# Tuning a minibinder against Soj

The target is the chromosome-partitioning ATPase Soj from Myxococcota.

Target sequence: MLLALAGLKGGTGRTTLAVALAAEARARGRRTLLVDLDPRGDAHAWSLSANSQAPTTLRLPGASPGQAERIRGLAFGHDLTVIDTPSDPEVLAVVAEIAELTLVPCRPSPMDAWAAVDTVETCLRGRGALNFRMQVAVVPNAVELRSTIGAALPNDLRALGLPVLECAVARRVAHQEAMAHGSTASLDAPASAAARDINELLDAIEALQARYGDMRHLHH

Starting binder: MKLLERIIARRSPVMERLIRAADRASRAGDRDALREVREQVRSDSELSDEQREVALTFIDMFFRRLS

Here is the predicted structure of the unmutated complex.
């Protein structure tokens, strides 16, 4: 499966979720590839710190011609490829040609929601005729469980016409603390609430992957 | 293409101006300014009914940020 984390606004949690999902999939015994397309290379830097706990990680910044086919070729032989993207419409267009599922993290902020509308539109426009079956879903991220705006976020996003996952990732210090020392919340504390959020998200991704396969067999 | 039709295009300068004005009002804690933007959204003749509905959804989110 080719999975992308996308967003046209910085700080929405793409790299944190990409790393957490790739690490958890590897811990489940999946052949996992992490592709870092961001010029800053934060996911790749994390992999160097995580060492033996990291999935195979490649740094491939930019949107050069042939990049989509290059990524597709590198993904061959992996059960999951997770692509971390920068806030760059040209890179997002490359990823939209090949991703099977694109996730758009959205924090409980109106300007994150505004950017999510723009991101989803860009993904759907970029997939074209060759990848028209690509699914896009918004992930409520860094949700504060006790805030009014956090509690309303999934319904507000749906009212905007966005496809929203039924699960969310709560705002937890554990995600950033783990990233800072080359780990993930799931690797550090598998029984924690932070680990449960990532496991539920990965389960939802796998469920969407199964439906993607079924949709490819429905012709007429 | 129902999903795409429900999504505000980036090329709507009126929408972008109204949303950014609402963001500024909300960040400043200025509830009166945010009400003024809401009235501008309600009365704007360039917005379609769909654009107005979406803009009002964003205005509601900005009001929640003031809470």
């Amino acid at each position: 499966m080719l999975l992308a984390l996308a967003g046209l606004k910085g700080g929405t949690g793409r790299t944190t979720l990409a790393v957490a999902l790739a690490a958890e999939a590897r811990a489940r015994g999946r052949r996992t590839l992490l592709v870092d397309l961001d010029p800053r290379g934060d996911a790749h830097a994390w992999s160097l710190s995580a060492n033996s706990q990291a999935p195979t990680t490649l740094r491939l910044p930019g949107a050069s011609p042939g990049q989509a086919e290059r990524i597709r070729g590198l993904a061959f032989g992996h059960d999951l490829t997770v692509i971390d993207t920068p806030s760059d419409p040209e890179v997002l267009a490359v990823v939209a040609e090949i991703a099977e599922l694109t996730l758009v993290p959205c924090r409980p902020s109106p300007m994150d929601a505004w950017a999510a509308v723009d991101t989803v539109e860009t993904c759907l426009r970029g997939r074209g005729a060759l990848n028209f079956r690509m699914q896009v879903a918004v992930v409520p991220n860094a949700v504060e469980l006790r805030s009014t705006i956090g509690a309303a976020l999934p319904n507000d996003l749906r009212a905007l016409g966005l496809p929203v996952l039924e699960c969310a990732v709560a705002r937890r210090v554990a995600h950033q603390e783990a990233m800072a020392h080359g780990s993930t919340a799931s690797l550090d504390a598998p029984a924690s609430a932070a680990a449960r959020d990532i496991n539920e998200l990965l389960d939802a991704i796998e469920a969407l992957q199964a439906r993607y396969g079924d949709m490819r067999h429905l012709h007429h | 293409m129902k999903l795409l039709e429900r999504i505000i295009a980036r090329r709507s300068p009126v929408m972008e101006r109204l949303i950014r004005a609402a963001d500024r009002a909300s960040r400043a804690g200025d509830r009166d300014a945010l009400r003024e933007v809401r009235e501008q959204v309600r009365s704007d003749s360039e917005l379609s009914d769909e654009q107005r509905e979406v803009a009002l959804t964003f205005i509601d989110m900005f009001f929640r940020r003031l809470s």

All structures and binding effects here are inferred by computation, and none has been measured.

## Helix 4 and the loop after helix 1

Problem: What does F58L do in the binder's helix 4?

Solution: The mutant outperforms the starting design in silico and becomes the reference. Leu58 keeps the phenylalanine's contacts with target Ala113, Trp114 and Leu160, and adds Pro110. A smaller, more flexible side chain may settle into this hydrophobic patch more easily than a rigid ring.

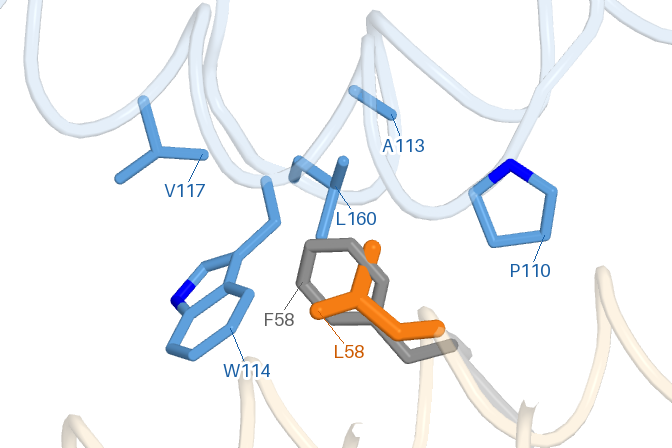
F58L beside target Pro110, Ala113, Trp114, Val117 and Leu160, with the old side chain gray, the new one orange and the target's residues blue. Throughout, dashed lines are the polar contacts of just the one model drawn; the discussion ignores those that don't recur across predictions.

Problem: How does I8R/R11M/E50F fare, spanning helix 1, the following loop and helix 4?

Solution: It underperforms in silico and is dropped. Binder Arg11 forms a salt bridge with target Asp118, whereas Met11 finds no lasting partner. Positions 8 and 50 make no stable target contact before or after. The lost bridge may matter, but the three mutations cannot be separated.

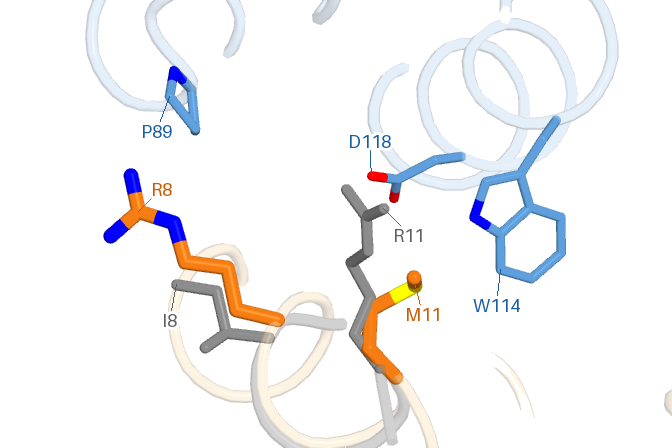
I8R and R11M, with target Pro89, Trp114 and Asp118.

Problem: What about R11M/D60K, in the loop and helix 4?

Solution: This pair is expected to hurt and is not kept. Met11 lies against target Trp114 and Asp118 but cannot form the salt bridge, and position 60 stays clear of the target. Binder Arg10 gains a hydrogen bond to the backbone of target Leu160, apparently without making up the difference.

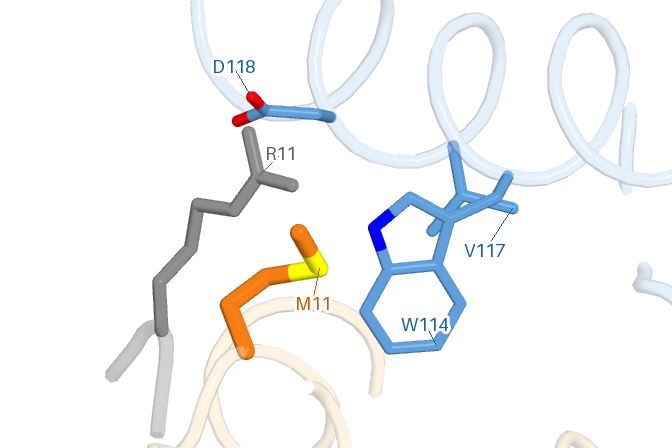
R11M beside target Trp114, Val117 and Asp118.

Problem: And R11M/R65E, which also reverses a charge near the end of helix 4?

Solution: The mutant underperforms in silico, so the reference stays. Met11 touches target Trp114, Val117 and Asp118, while binder position 65 moves from target Ile149 to Pro110. All three R11M mutants so far give up the Asp118 salt bridge, which suggests it is useful in this reference.

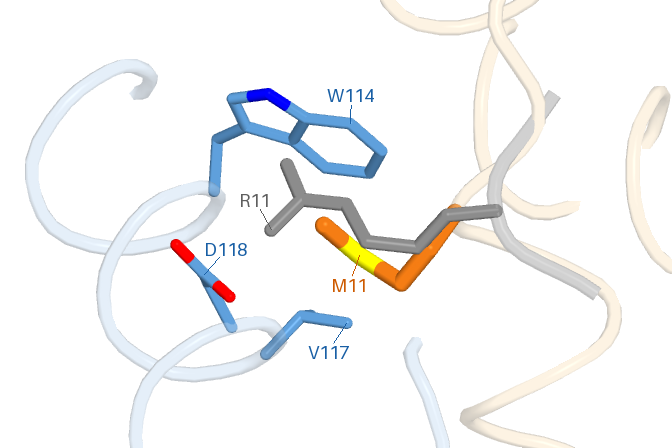
R11M beside target Trp114, Val117 and Asp118, with the old binder overlaid on the new pose.

## Helices 1 and 2

Problem: What happens with I19A in helix 2?

Solution: It is expected to hurt badly and is discarded. Both side chains touch target Trp114, but alanine offers only a methyl group. Isoleucine's bulk probably covers more of the ring and may also support the binder's own core.

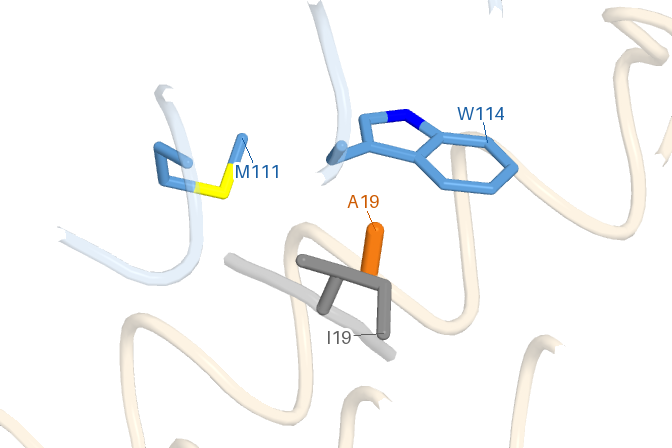
I19A beside target Met111 and Trp114.

Problem: How does helix 1 respond to L3E/R6L/I7L?

Solution: The mutant roughly ties in silico, and the reference stands. Binder position 7 trades target Glu121 for Val117 and Val120, which are natural partners for leucine. Glu3 makes a new contact with target Gly161, and position 6 remains uninvolved. These shifts bring no net predicted gain.

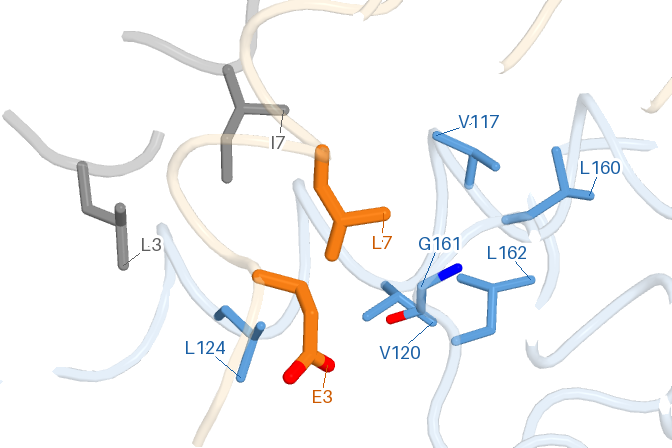
L3E and I7L, overlaid on the new pose, near target Val117, Val120, Leu124, Leu160, Gly161 and Leu162.

Problem: Does reversing a helix 2 charge with R24E matter?

Solution: It is expected to make little difference and is not adopted. Neither side chain holds a contact with the target, which probably explains the tolerance.

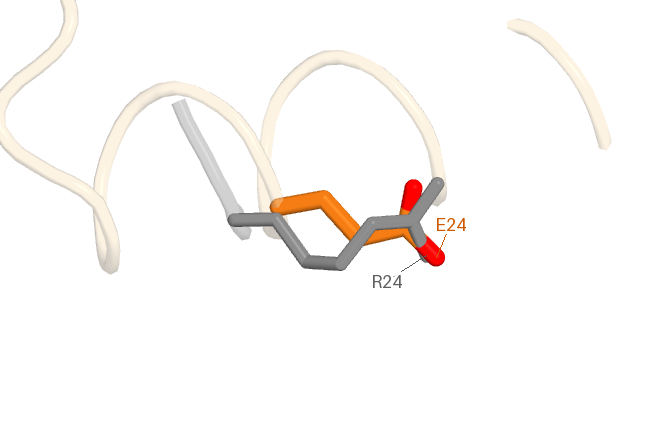
R24E, with no target residue close enough to draw.

## The faces toward target Trp114, Asp156 and Asp118

Problem: What does L58I/F62M do in helix 4?

Solution: The result is a draw in silico, leaving the reference unchanged. Ile58 holds target Ala113, Trp114 and Leu160 but loses Pro110. Met62 holds target Pro110 but loses Met111. Binder Arg65 gains a hydrogen bond to the backbone of target Pro108. Both replacements are hydrophobic, which may be why the patch accepts them.

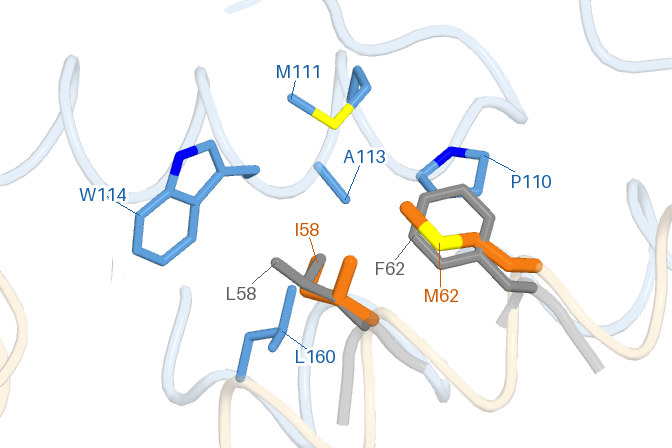
L58I and F62M among target Pro110, Met111, Ala113, Trp114 and Leu160.

Problem: What follows from E16N/R64F, in helices 2 and 4?

Solution: This mutant underperforms severely in silico and is dropped. It cannot be placed on the target with confidence, so its contacts are unknown. In the reference, binder Glu16 only grazes target Trp114, while Arg64 lies along target Thr148, Ile149 and Ala152 and forms a salt bridge with Asp156. Phenylalanine cannot make that bridge, so R64F is the likelier cause, though it is not tested alone.

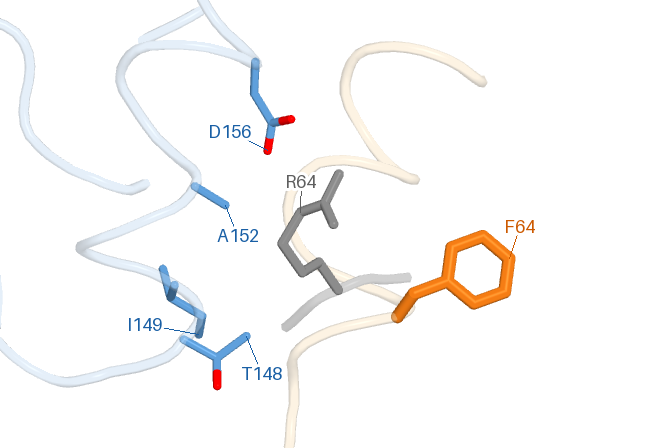
R64F beside target Thr148, Ile149, Ala152 and Asp156.

Problem: What if R11E reverses the loop's charge at position 11?

Solution: It is expected to hurt and is not kept. The salt bridge from position 11 to target Asp118 disappears, and Glu11 only brushes target Arg125. The binder shifts, and its Arg10 pairs with Asp118 instead. Repulsion between glutamate and aspartate could drive that rearrangement.

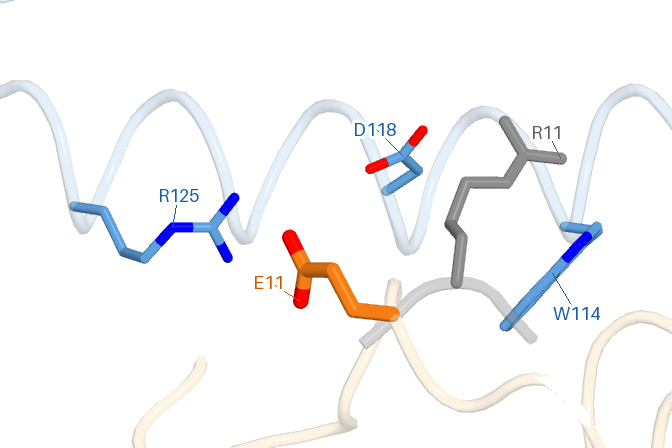
R11E near target Trp114, Asp118 and Arg125.

## The three contacting helices

Problem: How does L4E/I7L fare in helix 1?

Solution: The pair outperforms the reference in silico and replaces it. Binder position 4, previously unengaged, now rests on target Leu124. Position 7 goes from firm contact with target Glu121 to a light touch on Glu121 and Arg125. Glutamate may suit the nearby target Arg125 and Arg127, but the contacts do not clearly explain the gain or credit either mutation.

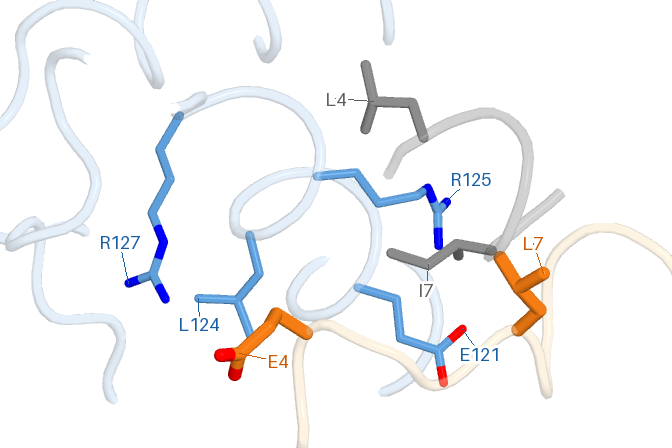
L4E and I7L, overlaid on the new pose, near target Glu121, Leu124, Arg125 and Arg127.

Problem: What does one extra carbon, V54I, do in helix 4?

Solution: The expected effect is neutral, so Val54 stays. Valine touches target Trp114 and Leu160, but isoleucine keeps only Leu160. Binder Arg11 and Glu16 pick up Trp114, while Leu3 and Glu4 lose target Pro163 and Leu124, respectively. Gains and losses may cancel.

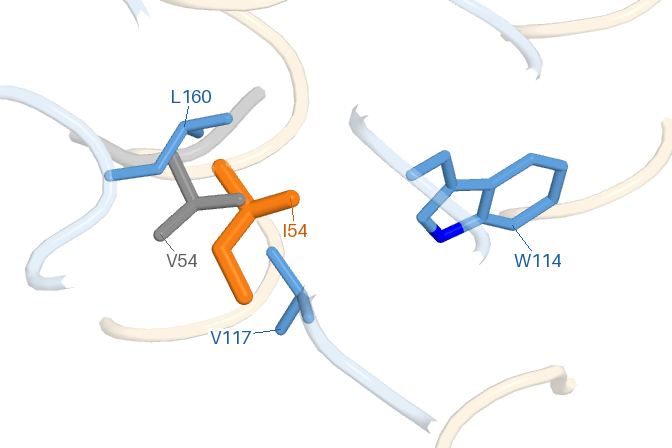
V54I beside target Trp114, Val117 and Leu160.

Problem: What about I19A/D23Y in helix 2?

Solution: It underperforms by a wide margin in silico and is discarded. Ile19 spans target Met111 and Trp114, but alanine reaches only Trp114. Tyr23 touches target Met111, as the aspartate did. Since I19A alone was already predicted to be very costly, it probably dominates here, and the nearby tyrosine does not rescue it.

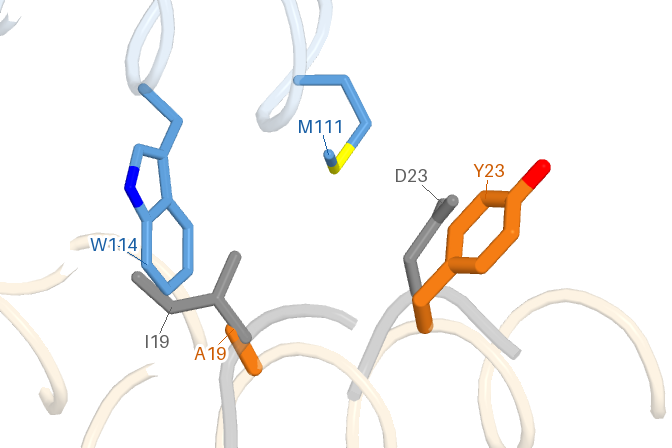
I19A and D23Y beside target Met111 and Trp114.

Problem: What do two lysines, I8K/R64K, do in helices 1 and 4?

Solution: The mutant matches the reference in silico and is not adopted. Ile8 touches target Trp114 and makes a backbone hydrogen bond to Glu121, whereas Lys8 simply rests against Glu121. Lys64 preserves the salt bridge with target Asp156 and the contacts with Thr148 and Ala152, adding Ile149. A long, positive side chain seems to be what position 64 needs.

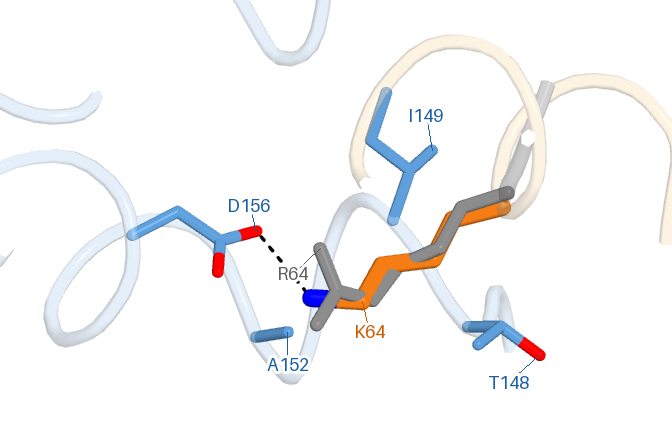
R64K beside target Thr148, Ile149, Ala152 and Asp156.

Problem: How does L3I/V54E/F62S fare across helices 1 and 4?

Solution: It is expected to hurt, and the reference holds. Ile3 gives up target Leu124 and Pro163, only grazing Thr122. Glu54 keeps target Leu160 but swaps packing against Trp114 for a hydrogen bond. Ser62 scarcely reaches target Pro110, which phenylalanine covered. Lost hydrophobic packing is a plausible cause, though no single mutation can be blamed.

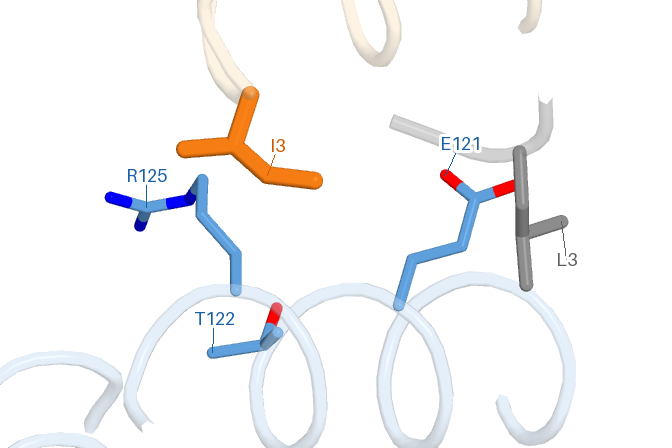
L3I, overlaid on the new pose, near target Glu121, Thr122 and Arg125.

## The faces toward target Glu121 and Asp156

Problem: What does I8R/R11M/R65E do across helix 1, the loop and helix 4?

Solution: It outperforms the reference in silico, and all three mutations are carried forward. Arg8 replaces isoleucine's contacts with a salt bridge and packing against target Glu121, despite the like charge of nearby Arg125. Met11 lies on target Val117, Asp118 and Glu121, and Glu65 firms up a faint contact with target Pro110.

Each of these mutations appeared earlier in a mutant that underperformed. In the reference carrying L4E/I7L, however, Arg11 has no stable target contact, so methionine may now add packing without costing a salt bridge. The credit belongs to the combination in this background.

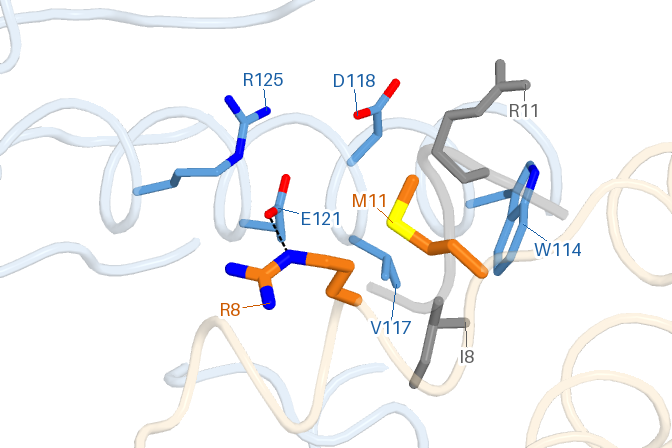
I8R and R11M beside target Trp114, Val117, Asp118, Glu121 and Arg125.

Problem: What does D60K do on its own in helix 4?

Solution: Little change is expected, and it is not kept. Binder Asp60 has no lasting target contact, while Lys60 forms a salt bridge with target Asp156. Binder Arg64 already pairs with that aspartate, so a second partner may add little.

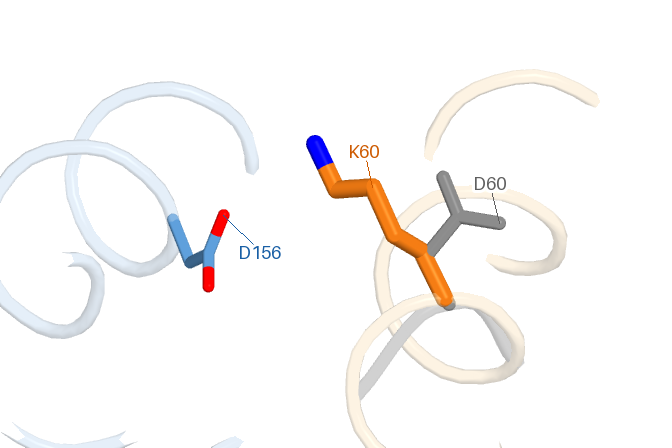
D60K beside target Asp156.

## What Soj wants from a binder

The best design carries L4E/I7L/I8R/R11M/F58L/R65E. It far outperforms the starting binder in silico and has a confidently predicted interface.

Final binder: MKLEERLRARMSPVMERLIRAADRASRAGDRDALREVREQVRSDSELSDEQREVALTLIDMFFRELS

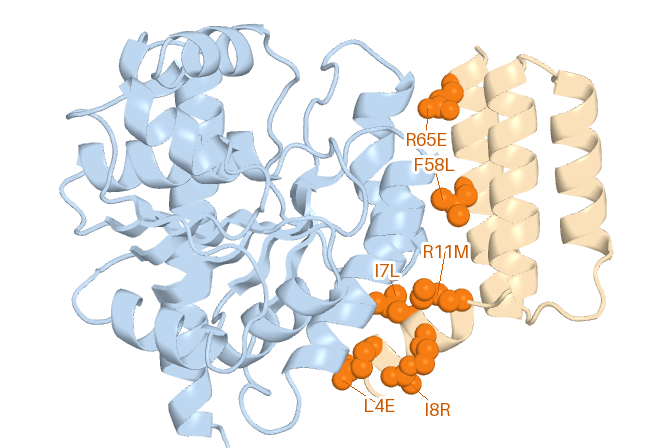
The final complex, with the target pale blue, the binder pale orange and the side chains that differ from the start as orange spheres.

The predictions favor hydrophobic cover over target Pro110, Met111, Ala113, Trp114 and Leu160, supplied by binder Met15, Ile19, Val54, Leu58, Met61 and Phe62. Position 19 needs bulk, and leucine is preferred to phenylalanine at 58. At position 64, they favor arginine or lysine paired with target Asp156.

Along helix 1 and the loop, they favor a mix of packing and complementary charge. Binder Leu3, Leu7 and Met11 together cover target Val117, Val120, Leu124, Leu162 and Pro163. Binder Glu4 pairs with target Arg127, and binder Arg8 with target Glu121.

They argue against alanine at binder position 19, glutamate at 11, and combinations that remove the positive charge at 64 or make 54 and 62 polar. Methionine at 11 is favored only in context, so check whether an arginine there is holding target Asp118 before replacing it.